Designing a minibinder for an AlpA family transcriptional regulator

The target is an AlpA family transcriptional regulator, or possibly one domain of it. Its site combines helices and nearby loops, with leucine, proline and tryptophan side chains lying among several arginines.

Target sequence: MPKPSLPASAPHPTPASDDPLLTAREGAAEVRLSLPAFWRGVRDGRFPAPVYPAARAPRWVRSELRAAVMRTRMLPTEAVAARRAKKQHRVTHEMSA

Starting binder, 94 residues: SMSKEELKREIKRLKARVNKYVDEFIEAMGKGDYKKTIKIIDKILDLFGKIYPLLERLYVEHGMPEEEFRRKARILRELYEDYAELREELKRMQ

Backbone model:
């Protein structure tokens, strides 16, 4: 019954450090965000911009996406403070307009 | 008024429509067509607004456990907020 999965090796072995290109759905899943939250992170520069291997086919390099996530490391109290400061600026600007 | 099964059926139908628009959202965002993306988000948000009352009726009228309702409502609310926030960002770019 242990039906063999496809052979793990081909004549040209895959490097141990594979770094696949991800679709938007795969990228969002990789960073555990919803699609709109993921795209917002891309647009505000928190995540890298996609590459386009074909016209209108955005893809993300997995390792670059993971590195971008790691750069957001902070304590929870720092994260709350950052969100409050950003929200306060937006409210003040909207009231001035 | 709708039975439990009718409510579940309608929620399933609305969720299928959401999934269709999410596919369109992915395509429009990938093309950078932000005007179209905003219109697609509006349809997704409208559908969420239709799903929530039906979910609430399952809880209030048909015995959905409170824990299940709170979980499902929170997920729906978080998705709504994420789409709405992206929508507003895209509008500011117009």
């Amino acid at each position: 019954m242990p039906k063999p999965s496809l052979p793990a090796s081909a004549p040209h072995p895959t490097p141990a450090s594979d770094d696949p290109l991800l679709t938007a759905r795969e990228g969002a899943a990789e960073v555990r965000l919803s699609l709109p939250a993921f795209w917002r992170g891309v647009r505000d520069g928190r995540f890298p911009a996609p590459v386009y291997p074909a016209a209108r086919a955005p893809r993300w390099v997995r390792s670059e996406l993971r590195a971008a996530v790691m750069r957001t490391r902070m304590l929870p109290t720092e994260a709350v403070a950052a969100r409050r400061a950003k929200k306060q600026h937006r409210v003040t600007h909207e009231m001035s307009a | 008024s709708m039975s439990k099964e009718e409510l579940k059926r309608e929620i399933k139908r609305l969720k299928a429509r959401v999934n269709k628009y999410v596919d369109e959202f992915i395509e429009a965002m990938g093309k950078g067509d932000y005007k179209k993306t905003i219109k697609i988000i509006d349809k997704i948000l409208d559908l969420f607004g239709k799903i929530y009352p039906l979910l609430e009726r399952l809880y209030v009228e048909h015995g959905m456990p409170e824990e299940e309702f709170r979980r499902k409502a929170r997920i729906l609310r978080e998705l709504y907020e994420d789409y709405a926030e992206l929508r507003e960002e895209l509008k500011r770019m117009q």

Initially, binder helix 1 meets target Arg25, Leu35, Pro36, Trp39, Arg43 and Arg56, while helix 3 meets target Ser34, Pro36, Arg40 and Arg43. All structures and binding effects here are computed, not measured. Each variant is built on the current lead (the best design so far) and compared with it.

1. Tyr83→Arg replaces a helix 3 ring that rests against target Pro36. Computed binding goes down sharply, and no reliable binding pose emerges. A flexible, charged side chain is probably a poor substitute for an aromatic ring against proline.

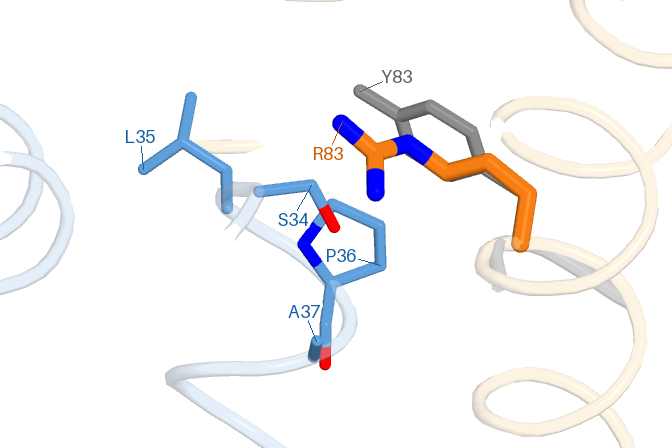
Tyr83→Arg overlaid on the earlier pose, with the old side chain gray, the new one orange and target Ser34, Leu35, Pro36 and Ala37 blue. Dashes in these pictures mark polar contacts in a single prediction; the text counts only contacts that most of the models share.

2. Phe25→His + Met93→Ile alters a helix 1 ring touching target Leu35, Pro36 and Trp39, and a helix 3 contact with target Arg43. The variant is predicted to bind far worse and cannot be placed with confidence. Polar histidine may suit the hydrophobic patch poorly, though either change could contribute.

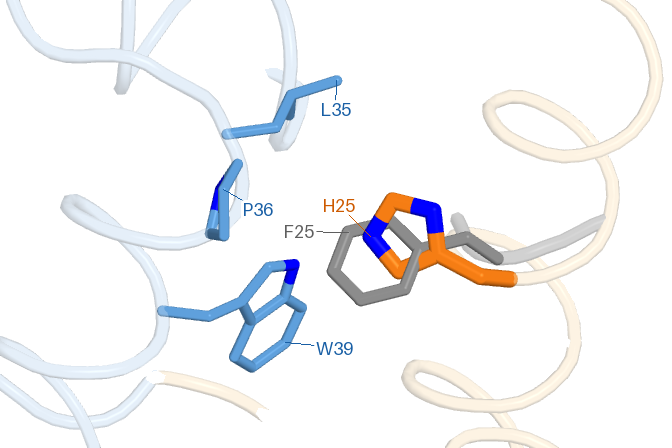
Phe25→His overlaid on the earlier pose, with target Leu35, Pro36 and Trp39.

3. Leu79→Ala trims a helix 3 residue that only grazes target Ser34. This is predicted to be harmful. Alanine makes no consistent target contact, and so small a loss explains little; leucine perhaps supports the binder's own packing.

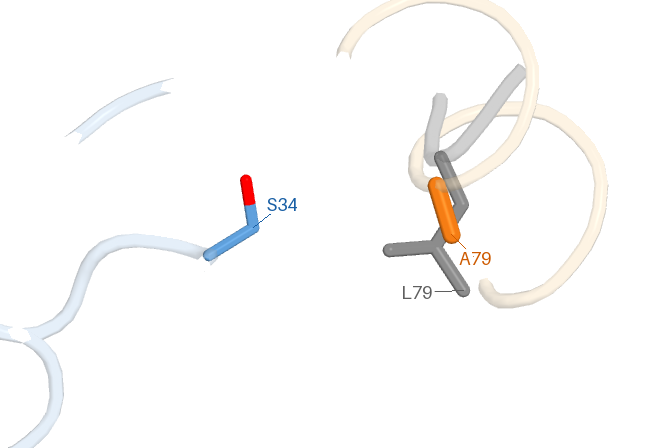
Leu79→Ala near target Ser34.

4. Glu85→Lys + Leu86→Met changes two helix 3 neighbours: the glutamate forms a salt bridge with target Arg40, and the leucine touches Pro36 and Arg40. Computed binding drops steeply. Lys85 puts a positive charge beside Arg40, while Met86 contacts target Pro36 and Trp39. Repulsion is a plausible cause, but the changes are not separated.

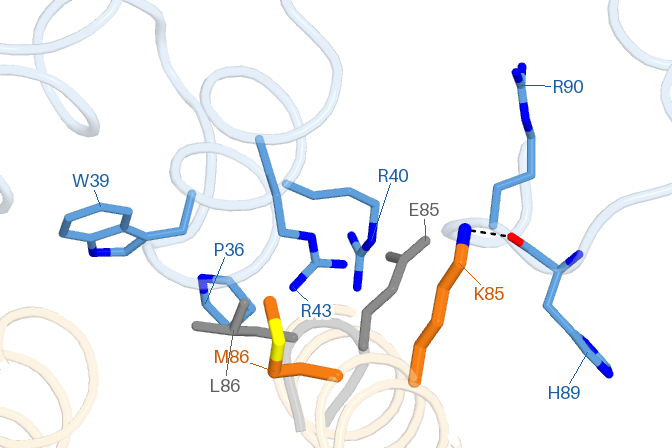
Glu85→Lys + Leu86→Met with target Pro36, Trp39, Arg40 and Arg43.

5. Gly30→Phe + Leu86→Phe enlarges a helix 1 glycine that brushes target Trp39, Tyr52 and Pro58, and the leucine against Pro36 and Arg40. The pair is predicted to bind worse. Both rings reach target Trp39, but the binder shifts and its Phe25 loses Leu35 and Trp39. The added bulk seems to displace existing packing.

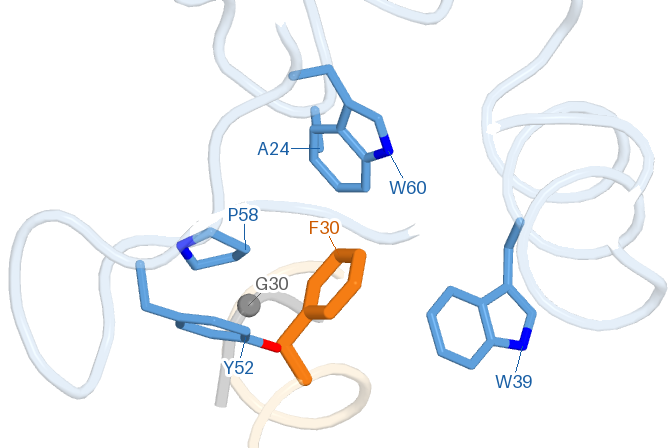
Gly30→Phe with target Trp39, Tyr52 and Pro58.

6. Ile26→Asn swaps a helix 1 residue lying against target Arg25 and Leu35. Computed binding goes up, and this becomes the current lead. Asn26 keeps the Leu35 contact and hydrogen-bonds to target Trp39, while binder Val22 now touches Arg25. The amide likely offers a partner to the tryptophan's ring NH, which isoleucine cannot do.

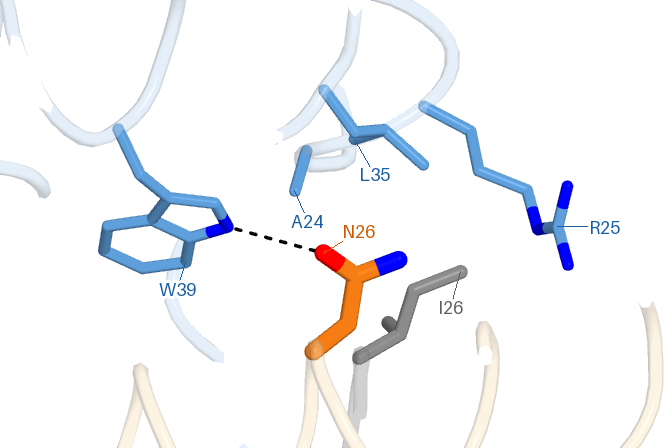
Ile26→Asn with target Ala24, Arg25, Leu35 and Trp39.

7. Phe25→Tyr adds a hydroxyl to the ring that sits on target Leu35, Pro36 and Trp39. The change is predicted to be very harmful, leaving no dependable pose. The patch may offer the hydroxyl neither room nor a hydrogen-bond partner.

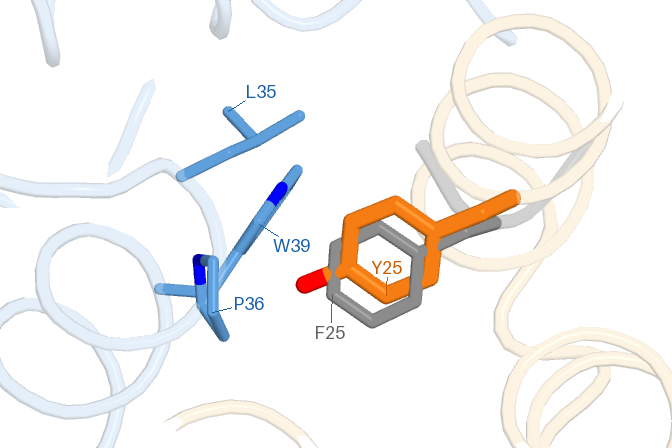
Phe25→Tyr overlaid on the earlier pose, with target Leu35, Pro36 and Trp39.

8. Asn26→Ile + Glu85→Asp replaces the hydrogen-bond partner of target Trp39 and shortens an acid paired with target Arg40. Computed binding goes down. Asp85 retains the salt bridge, whereas Ile26 returns to target Arg25 and Leu35 without the hydrogen bond. Variant 6 points to the reversal as a cause, though Asp85 may also matter.

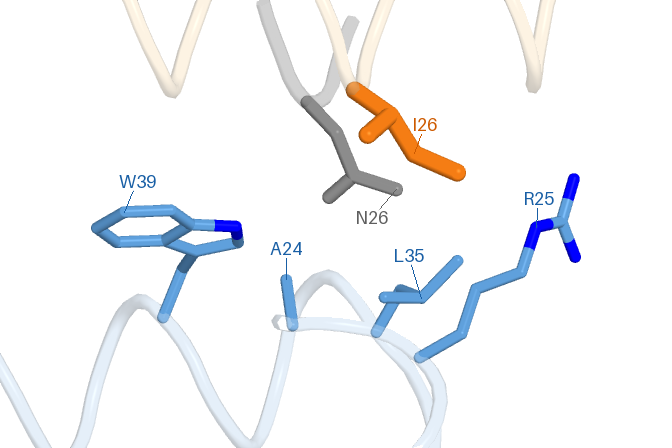
Asn26→Ile with target Ala24, Arg25, Leu35 and Trp39.

9. Leu90→Val shortens a helix 3 side chain that leans on target Arg43. The result is predicted to bind worse. Val90 has no lasting target contact, and binder Phe25 loses target Pro36. Valine's shorter reach and lower helix propensity could both play a part.

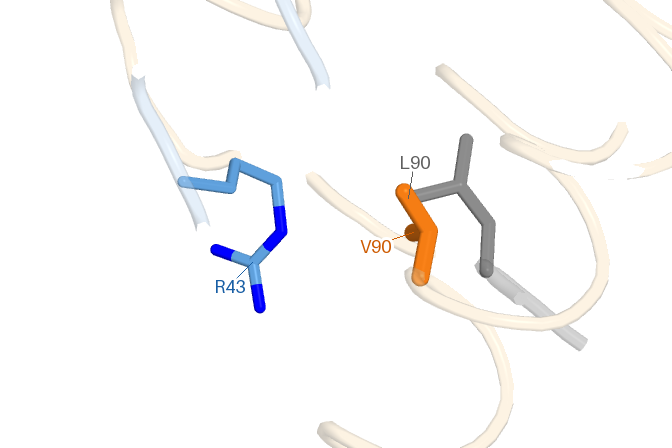
Leu90→Val near target Arg43.

10. Arg92→Met removes a helix 3 positive charge close to target Arg90. This is predicted to be harmless, with binding about level, and it is not kept. Met92 makes no regular target contact, and the result suggests that the nearby like charges cost little.

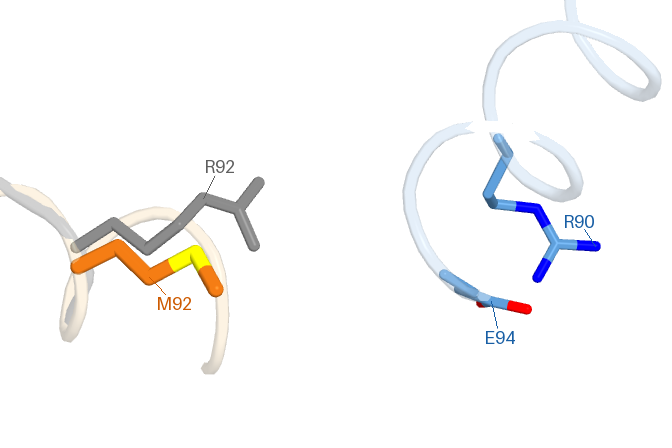
Arg92→Met with target Arg90 and Glu94.

11. Tyr83→Ile exchanges the ring on target Pro36 for a branched aliphatic group. Computed binding goes far down. Ile83 still touches Pro36, but the binder moves: its Phe25, Asn26 and Met29 lose target Pro36, Leu35 and Arg43, respectively. Together with variant 1, this suggests that the ring's shape helps seat the interface.

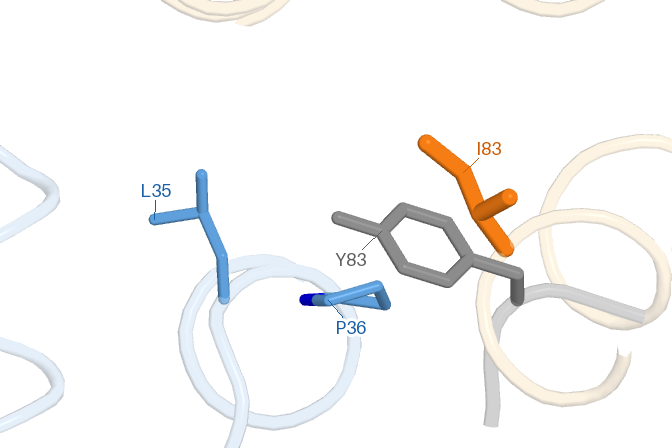
Tyr83→Ile with target Leu35 and Pro36.

12. Glu85→Trp + Met93→Gln replaces an acid paired with target Arg40 and a methionine touching target Arg43. The combination is predicted to be harmful. Trp85 lies against Arg40 without a salt bridge, Gln93 hydrogen-bonds to Arg43, and binder Phe25 loses target Leu35 and Pro36. Losing the acid may matter, as in variant 4, but neither variant isolates it.

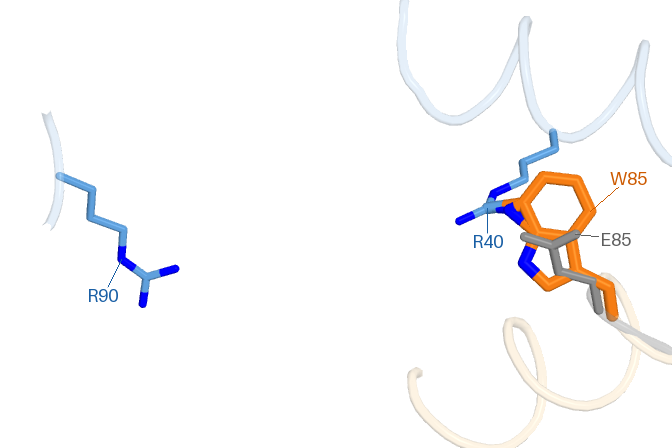
Glu85→Trp with target Arg40 and Arg90.

13. Asp82→Tyr alters a helix 3 residue that hydrogen-bonds to target Ser34 and touches Pro36. The variant is predicted to bind much worse, with no convincing pose. A small acid suits this spot at the start of a target helix, and a large ring probably crowds it.

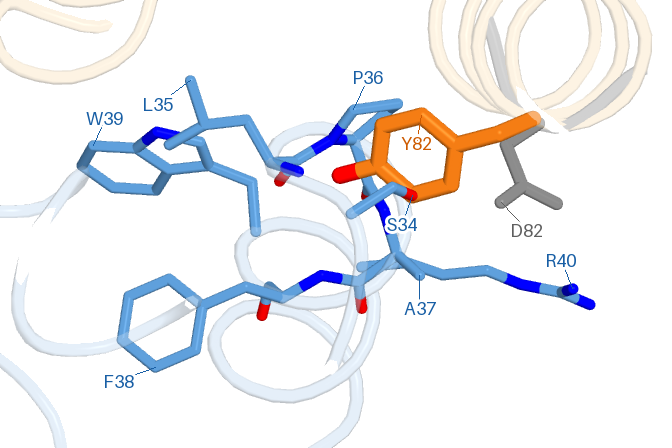
Asp82→Tyr overlaid on the earlier pose, with target Ser34 through Arg40.

14. Phe25→Lys puts a charged chain in place of the ring on target Leu35, Pro36 and Trp39. Computed binding falls heavily, and the binder's placement becomes uncertain. Burying a charge here is likely costly, consistent with the histidine and tyrosine variants.

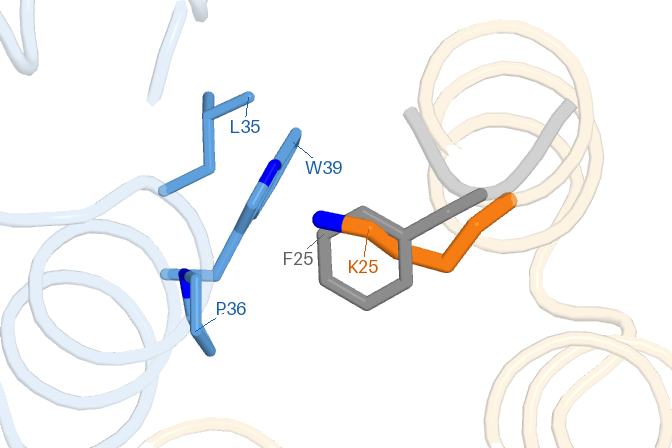
Phe25→Lys overlaid on the earlier pose, with target Leu35, Pro36 and Trp39.

15. Tyr34→Asp + Glu89→Asp changes a helix 2 tyrosine that skims target Arg43, and a helix 3 glutamate that pairs with target Arg40 and Arg43 near Asp44. The pair is predicted to be helpful, and both join Asn26 in the current lead. Asp34 now forms a salt bridge with Arg43, and Asp89 keeps the one with Arg40. Giving each arginine a separate acid may outweigh the packing lost at binder Val22 and Leu90.

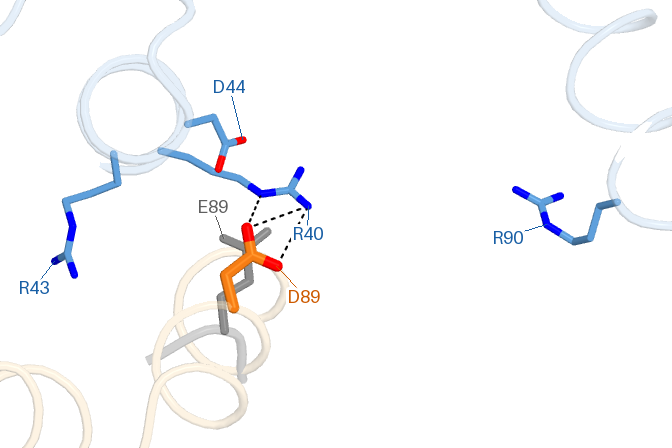
Glu89→Asp with target Arg40, Arg43, Asp44 and Arg90.

16. Asp89→Glu lengthens the acid paired with target Arg40, near target Asp44. Computed binding goes down, so aspartate stays. Glutamate has the same contacts, which leaves the difference unexplained, but the shorter acid is favored when binder Asp34 is present.

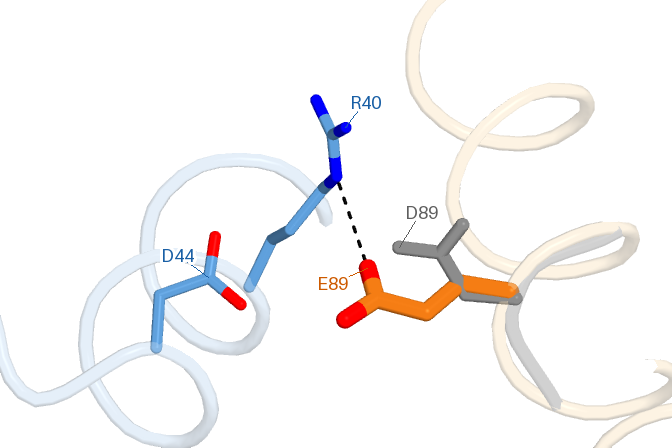
Asp89→Glu with target Arg40 and Asp44, the old binder overlaid on the new pose.

The best design is variant 15, carrying Ile26→Asn + Tyr34→Asp + Glu89→Asp. It is predicted to bind far better than the start, with a confidently modelled interface.

Final sequence: SMSKEELKREIKRLKARVNKYVDEFNEAMGKGDDKKTIKIIDKILDLFGKIYPLLERLYVEHGMPEEEFRRKARILRELYEDYAELREDLKRMQ

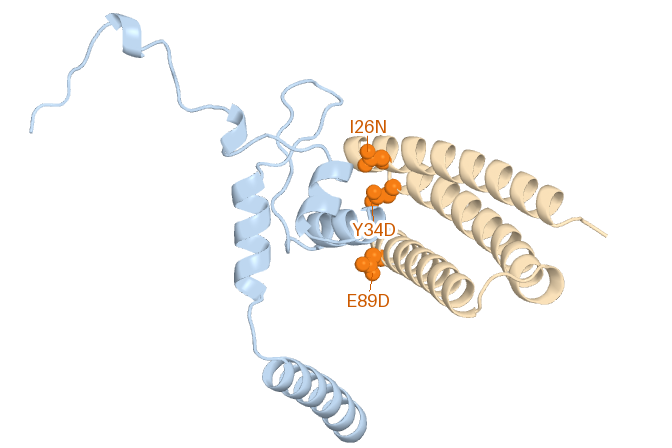
The final complex, with the target pale blue, the binder pale orange and the changed side chains as orange spheres.

For this target, the predictions favor close packing over Leu35, Pro36 and Trp39, supplied by binder Phe25 and Tyr83 alongside Met29 and Leu86. They favor small hydrogen-bonding side chains beside that patch: binder Asn26 for target Trp39, and Asp82 for target Ser34. In the preferred design, acids meet the surrounding target arginines: Asp23 at Arg25, Glu85 and Asp89 at Arg40, and Asp34 at Arg43. Of these acidic positions, only 89 is tested alone.

The predictions also favor keeping leucine at binder positions 79 and 90. They argue against added polarity at 25, a bulky ring at 82 and loss of the ring at 83. Less certainly, because the evidence comes from paired changes, they argue against removing the negative charge at 85 or enlarging 30 and 86 together.